Side-chain replacements in a minibinder against UPF0235 protein EGYY_09690

The binder covers a surface of UPF0235 protein EGYY_09690, from Eggerthellaceae, formed by a helix near the C-terminus, the end of a neighboring helix, and adjoining strands and loops. Leucines, a tryptophan, a glycine and alanines fill the middle, with glutamates around the rim.

Target sequence: MAADTTYLSVHVTPRAGRDEVAGVKTFPDGEAVCVRVCAPPDGGKANKAVCKLIAEALGIPKSRVNVNAGHTSRRKRLAVECASELVTGWVAALPQA

Starting binder, 63 residues in three helices and their loops: QLRPNSRRFQRWSPDTQELIRRAVEIARPAYLRAERRGGSYRAVNRRFIRAFRRLLRERRRRA

The two are predicted to dock like this:
């Protein structure tokens, strides 16, 4: 059975006071999981921090979470190698950001 | 506060909604402790994920 990839939209706030998943917010272009990371916005550091944070939240290896689109944008799409039902169920349980 | 977002939540089947509710209830004591003590919500998330993953596995076994 092939591994599932689930795509997850995130909105990233760099240079925050701590790395955290803040919840879900509705933006003009759709809903996204709001994440805060201490890392600066440039050099891919924020991208690495976001992927690490999401992987930790889902209890999966960091290598299974990668940026699929929006590498230089605060609005990113992550490719998460994790069953869709687990990922989206987790999102459904998150508070409103 | 753990609460399902109504539009996101309604996209799932009734079976999946029930498993999410059960996992939220399993994580609720950790959530209440974090609120009272100002503690980390990481423990809340960990409890939820462990519970939800287990419930999904149990459903699959019985299907």
């Amino acid at each position: 059975m092939a591994a599932d990839t689930t795509y997850l939209s995130v909105h990233v706030t760099p240079r925050a006071g701590r790395d955290e998943v803040a919840g879900v917010k509705t933006f003009p272009d759709g809903e996204a999981v709001c994440v805060r990371v201490c890392a600066p916005p440039d050099g891919g550091k924020a991208n690495k921090a976001v992927c690490k944070l999401i992987a930790e939240a889902l209890g999966i290896p960091k290598s299974r979470v990668n940026v699929n689109a929006g590498h230089t944008s605060r609005r990113k799409r992550l490719a998460v190698e994790c069953a869709s039902e687990l990922v989206t169920g987790w999102v459904a349980a998150l508070p409103q950001a | 506060q753990l609460r399902p977002n109504s539009r996101r939540f309604q996209r799932w089947s009734p079976d999946t909604q029930e498993l999410i509710r059960r996992a939220v209830e399993i994580a609720r004591p950790a959530y209440l402790r974090a609120e009272r003590r100002g503690g980390s919500y990481r423990a809340v998330n960990r409890r939820f994920i462990r519970a939800f993953r287990r419930l999904l596995r149990e459903r699959r076994r019985r299907a």

All structures are computed, and the effect of each replacement is likewise predicted rather than measured.

Step 1 is R53S in the binder's third helix, where the arginine hydrogen bonds to the backbone of target L58. The replacement is predicted to be neutral and is not kept. Serine rests against target L86 instead, and binder W12 gains contact with target G89, so the hydrogen bond appears dispensable.

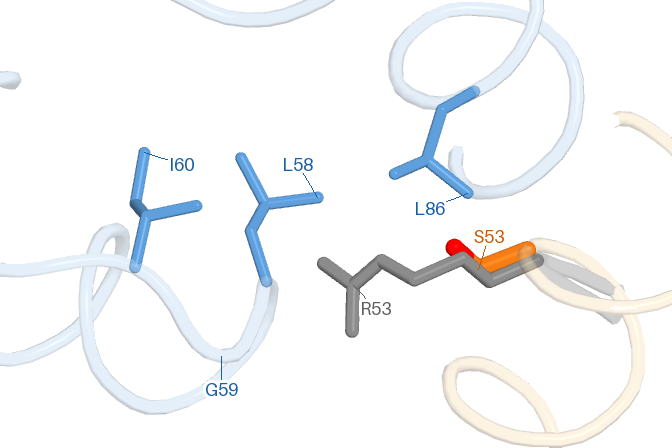
R53S beside target L58, G59, I60 and L86, with the old side chain gray, the new one orange and target residues blue. In every panel, a dashed line is a polar contact in that particular model; the discussion ignores those that don't recur across predictions.

Step 2, R11S/Y31F, changes residues in the first and second helices, neither in steady contact with the target. Predicted binding is stronger, and this becomes the best design so far. The new residues make no lasting contact either, so the interface does not explain the gain, and neither can be credited alone.

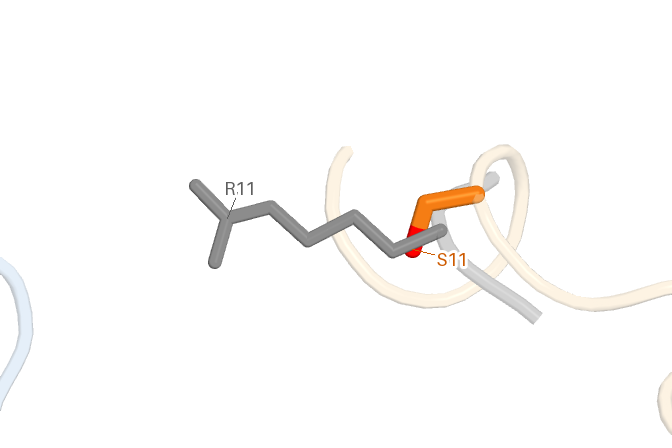
R11S, with no target residue near enough to draw.

Step 3 makes R21L at a second-helix position that does not engage the target. Predicted affinity falls, and R21 stays. Leucine also finds no partner, so the cost may lie within the binder.

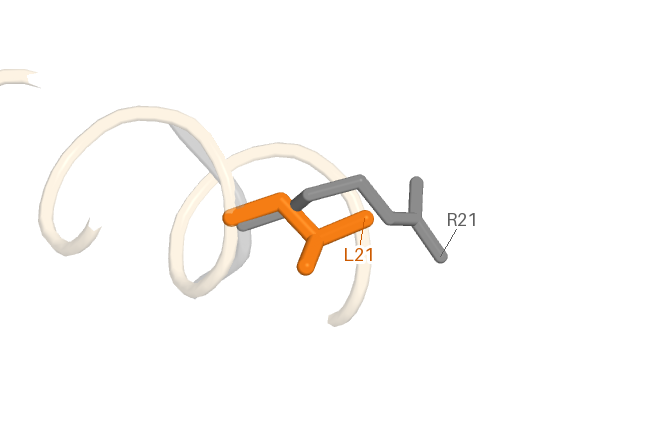
R21L, with no target residue within drawing range.

Step 4 is S11R/W12Y. Binder S11 has no regular partner, while W12, in the following loop, lies against target T88. Predicted binding is essentially unchanged, and the pair is dropped. R11 forms a salt bridge with target E31, which binder R8 also touches, and Y12 meets target T88 and A92 while hydrogen bonding to the T88 backbone. Extra contacts at this rim apparently need not add up to a gain.

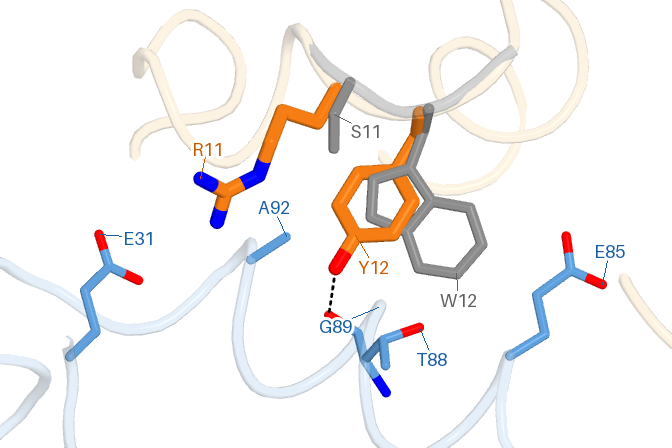
S11R/W12Y with target E31, E85, T88, G89 and A92.

Step 5, F48Y, adds a hydroxyl to a third-helix ring that sits on target G89 and A93. It is predicted to be strongly deleterious, and F48 stays. The binder can no longer be placed reliably on the target. These small target residues probably let the ring approach closely, leaving neither room nor a partner for a hydroxyl.

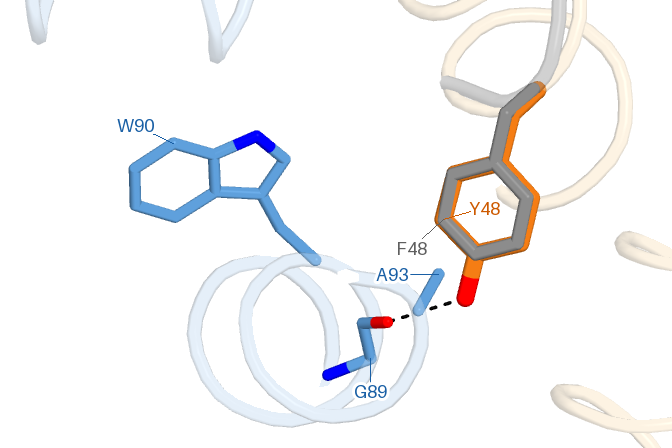
F48Y with target G89, W90 and A93.

Step 6 is N5H/N45L. Binder N5 is a loop residue without steady contact, whereas N45 in the third helix hydrogen bonds to target W90 and the backbone of target A57. Predicted binding is far weaker, and both are discarded. No dependable bound arrangement emerges. Leucine's inability to make those bonds is a plausible cause, though N5H may contribute.

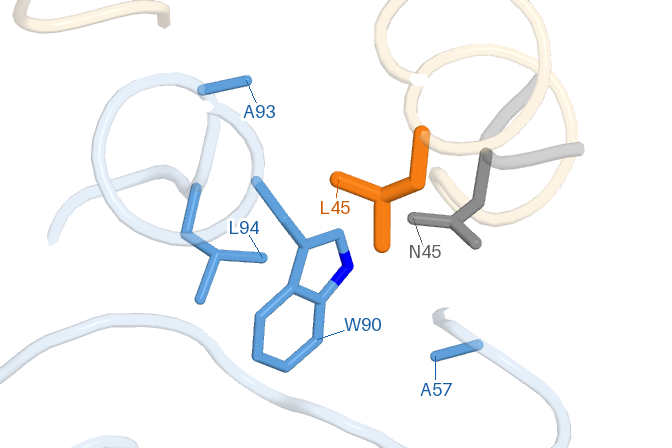
N45L with target A57, W90, A93 and L94.

Step 7 is L2V/F48R. Binder L2 only grazes target A93, while F48 covers target G89 and A93. Predicted affinity falls sharply, and neither is kept. The binder's placement becomes uncertain. Burying a charge on this nonpolar patch is the likelier problem, although the replacements are not separated.

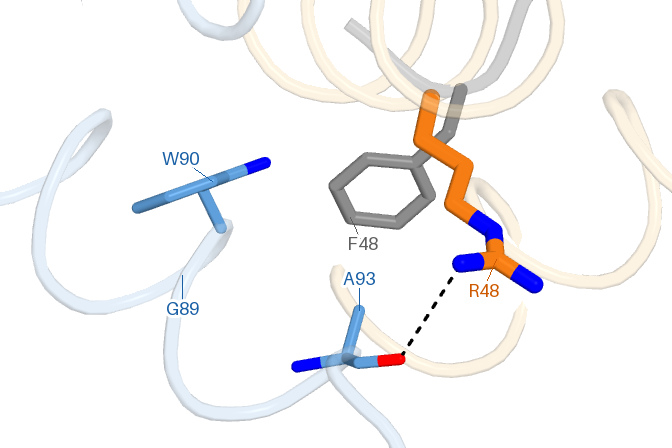
F48R with target G89, W90 and A93.

Step 8, R8A, shortens a first-helix residue that forms a salt bridge with target E31 and leans on target V91 and A92. The replacement is predicted to be beneficial and is carried forward. Alanine still touches target A92, now joined by binder F9, while binder R3 reaches target V24 and makes a backbone-to-backbone hydrogen bond with target A92. Removing the long arginine may let the binder's N-terminal segment settle closer.

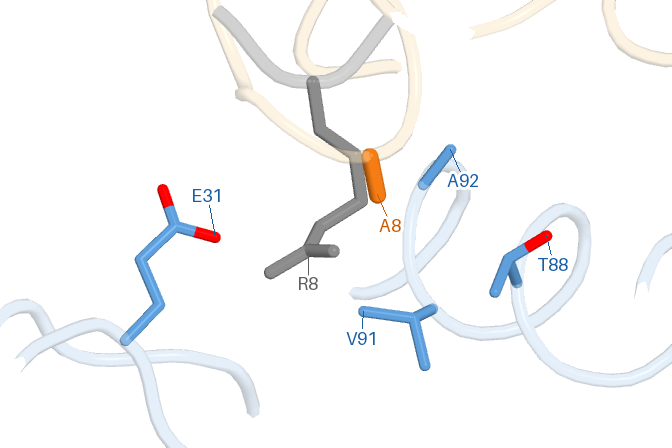
R8A with target E31, T88, V91 and A92.

Step 9 is F48Y/I49V in the third helix. F48 contacts target G89, W90 and A93, and I49 contacts target L58 and W90. Predicted binding is much weaker, and the pair is rejected. The complex has no well-defined arrangement, as with F48Y alone, so the tyrosine could explain the loss and little is learned about valine.

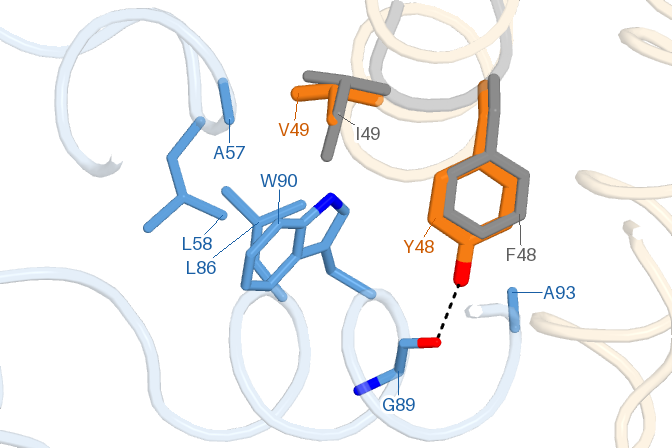
F48Y/I49V with target A57, L58, L86, G89, W90 and A93.

Step 10 is A8E/W12R. Binder A8 touches target A92, and W12 lies along target S84, E85 and T88, hydrogen bonding to the threonine. Predicted affinity rises, and both enter the best design so far. E8 rests on target V91 and A92 despite the nearby negative charge of target E31. R12 keeps the packing and hydrogen bond at target T88, while binder R3 loses its backbone bond to target A92. Four residues apart, E8 and R12 might stabilize each other through their opposite charges.

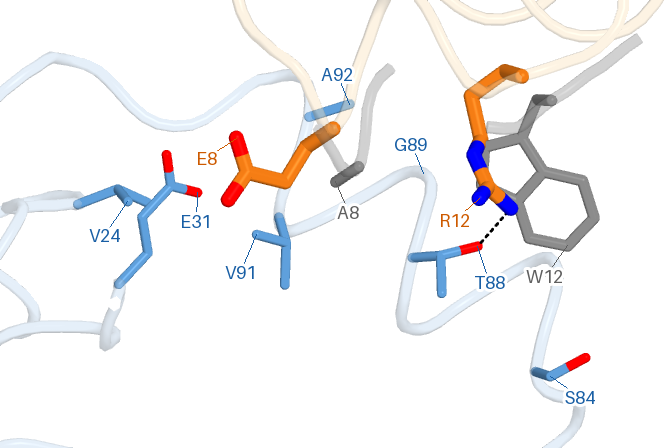
A8E/W12R with target residues including E31, T88, V91 and A92.

Step 11, L56F, enlarges a third-helix side chain seated against target E85 and L86. This is predicted to be highly deleterious, so leucine remains. No trustworthy docking results, which suggests that a rigid ring does not fit where leucine does.

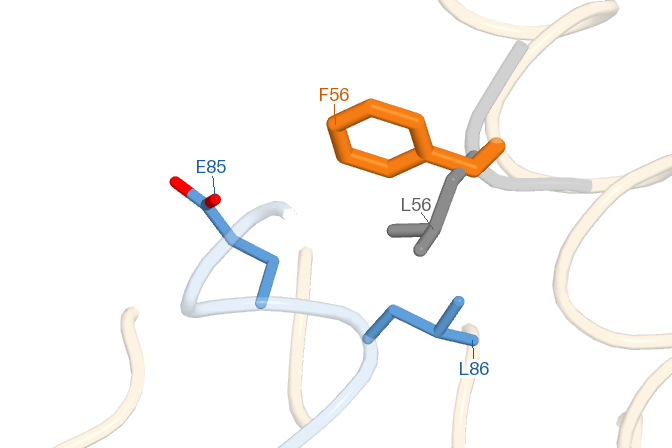
L56F with target E85 and L86.

Step 12, R12W, restores the original loop residue in place of an arginine that touches and hydrogen bonds to target T88. Predicted affinity falls steeply, and R12 is retained. Tryptophan touches target T88 without the bond, and binder E8 loses contact with target A92. Arginine therefore seems important when E8 is present, consistent with the two working together.

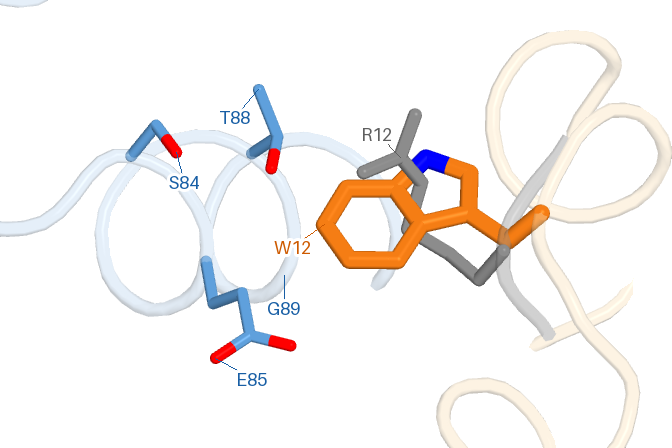
R12W with target S84, E85, T88 and G89.

Step 13 is R60K, near the end of the third helix, where arginine has no persistent target contact. Predicted binding holds level, and R60 stays. Lysine keeps the charge and is equally unengaged, which probably explains the indifference.

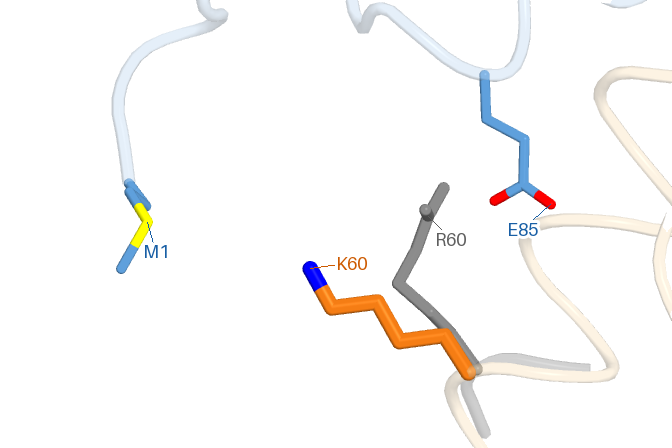
R60K with target M1 and E85.

Step 14, V44Y, replaces a third-helix valine that has no steady contact with the target. Predicted binding is far stronger, giving a new best design so far. Tyrosine hydrogen bonds to the backbone of target A93. Binder L2 and F31 now meet target P95, and binder Q1 pairs backbones with target Q96, although binder N45 loses its bond to target A57. The longer side chain seems to anchor the end of the target helix and help bring the tail beyond it into the interface.

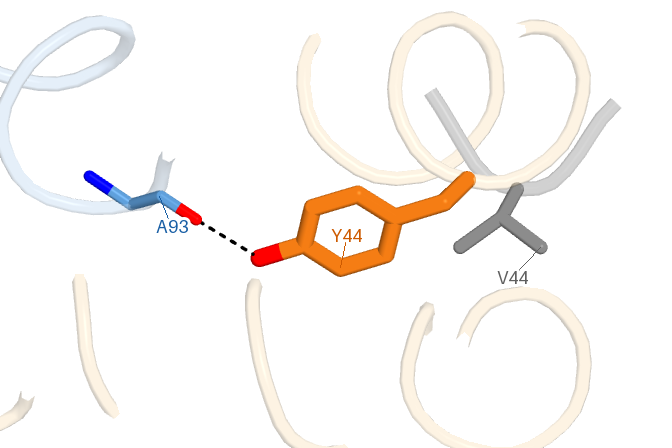
V44Y with target A93.

Step 15, Y44L, exchanges that tyrosine, bonded to the target A93 backbone, for an aliphatic residue. Predicted affinity drops a long way, and Y44 is kept. Leucine makes no stable contact, and the contacts of binder Q1, L2 and F31 with the target's tail vanish, while N45 regains target A57. Hydrophobicity alone appears unable to replace tyrosine's reach and hydroxyl.

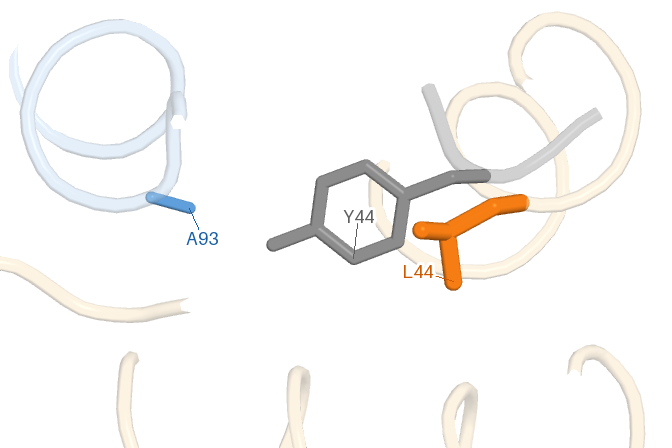
Y44L with target A93.

Step 16 is T16H in the second helix, where threonine touches and hydrogen bonds to target E85. The replacement is predicted to be deleterious and is set aside. Histidine still touches target E85 but bonds to its backbone. The compact hydroxyl may simply be a better partner for this glutamate.

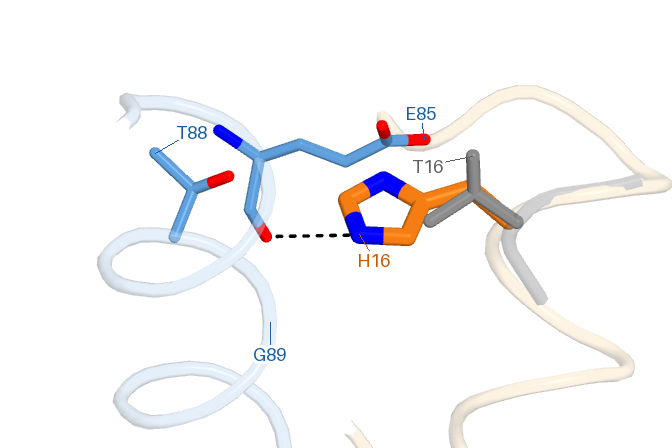
T16H with target E85, T88 and G89.

Step 17, I20S, alters the second-helix residue lying over target G89. Predicted binding is far weaker, and I20 stays. Serine touches target G89 and bonds to its backbone; binder S6 and E8 pick up target E31, and binder V24 meets target A93. However, binder L2 leaves target P95, and E8 leaves target V91 and A92. The binder seems to shift without a bulky nonpolar group over the glycine, and the new contacts do not compensate.

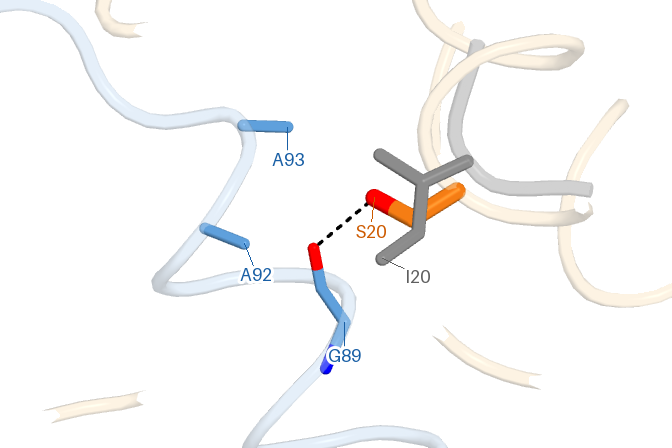
I20S with target G89, A92 and A93.

The best design overall comes from step 14 and carries R8E/R11S/W12R/Y31F/V44Y relative to the start. Its predicted binding is far stronger than that of the starting binder, and its interface is modelled with confidence.

Final binder: QLRPNSREFQSRSPDTQELIRRAVEIARPAFLRAERRGGSYRAYNRRFIRAFRRLLRERRRRA

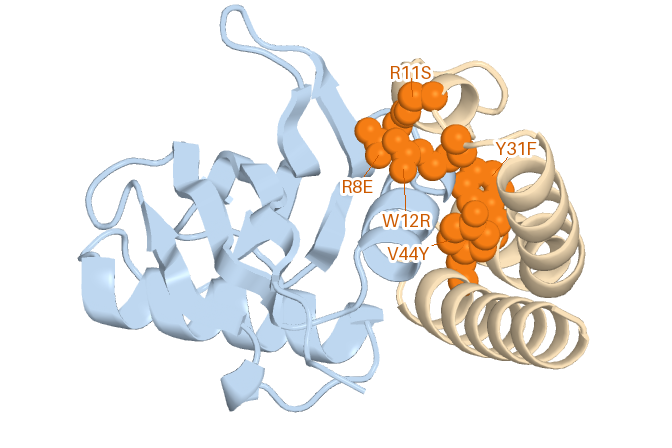
The final complex, with the target pale blue, the binder pale orange and side chains that differ from the start as orange spheres.

The predictions favor a binder with a closely fitted nonpolar center: I20 and F48 over target G89, and L56 against target E85 and L86. Binder I49 and F52 complete this patch but are not tested alone. Around it, the favored hydrogen-bonding residues are T16 for target E85, R12 for target T88 when binder E8 is present, and probably N45 for target W90. The largest predicted gain comes from tyrosine at binder position 44, which reaches the target A93 backbone and brings contacts with target P95 and Q96.

The changes to avoid in the binder are a hydroxyl or, probably, a charge at 48, an aromatic ring at 56, a small polar residue at 20, a shorter aliphatic residue at 44, histidine at 16 and leucine at 21. Salt bridges to target E31 and the hydrogen bond from binder R53 appear optional, and in these predictions they count for less than preserving the fit at the center.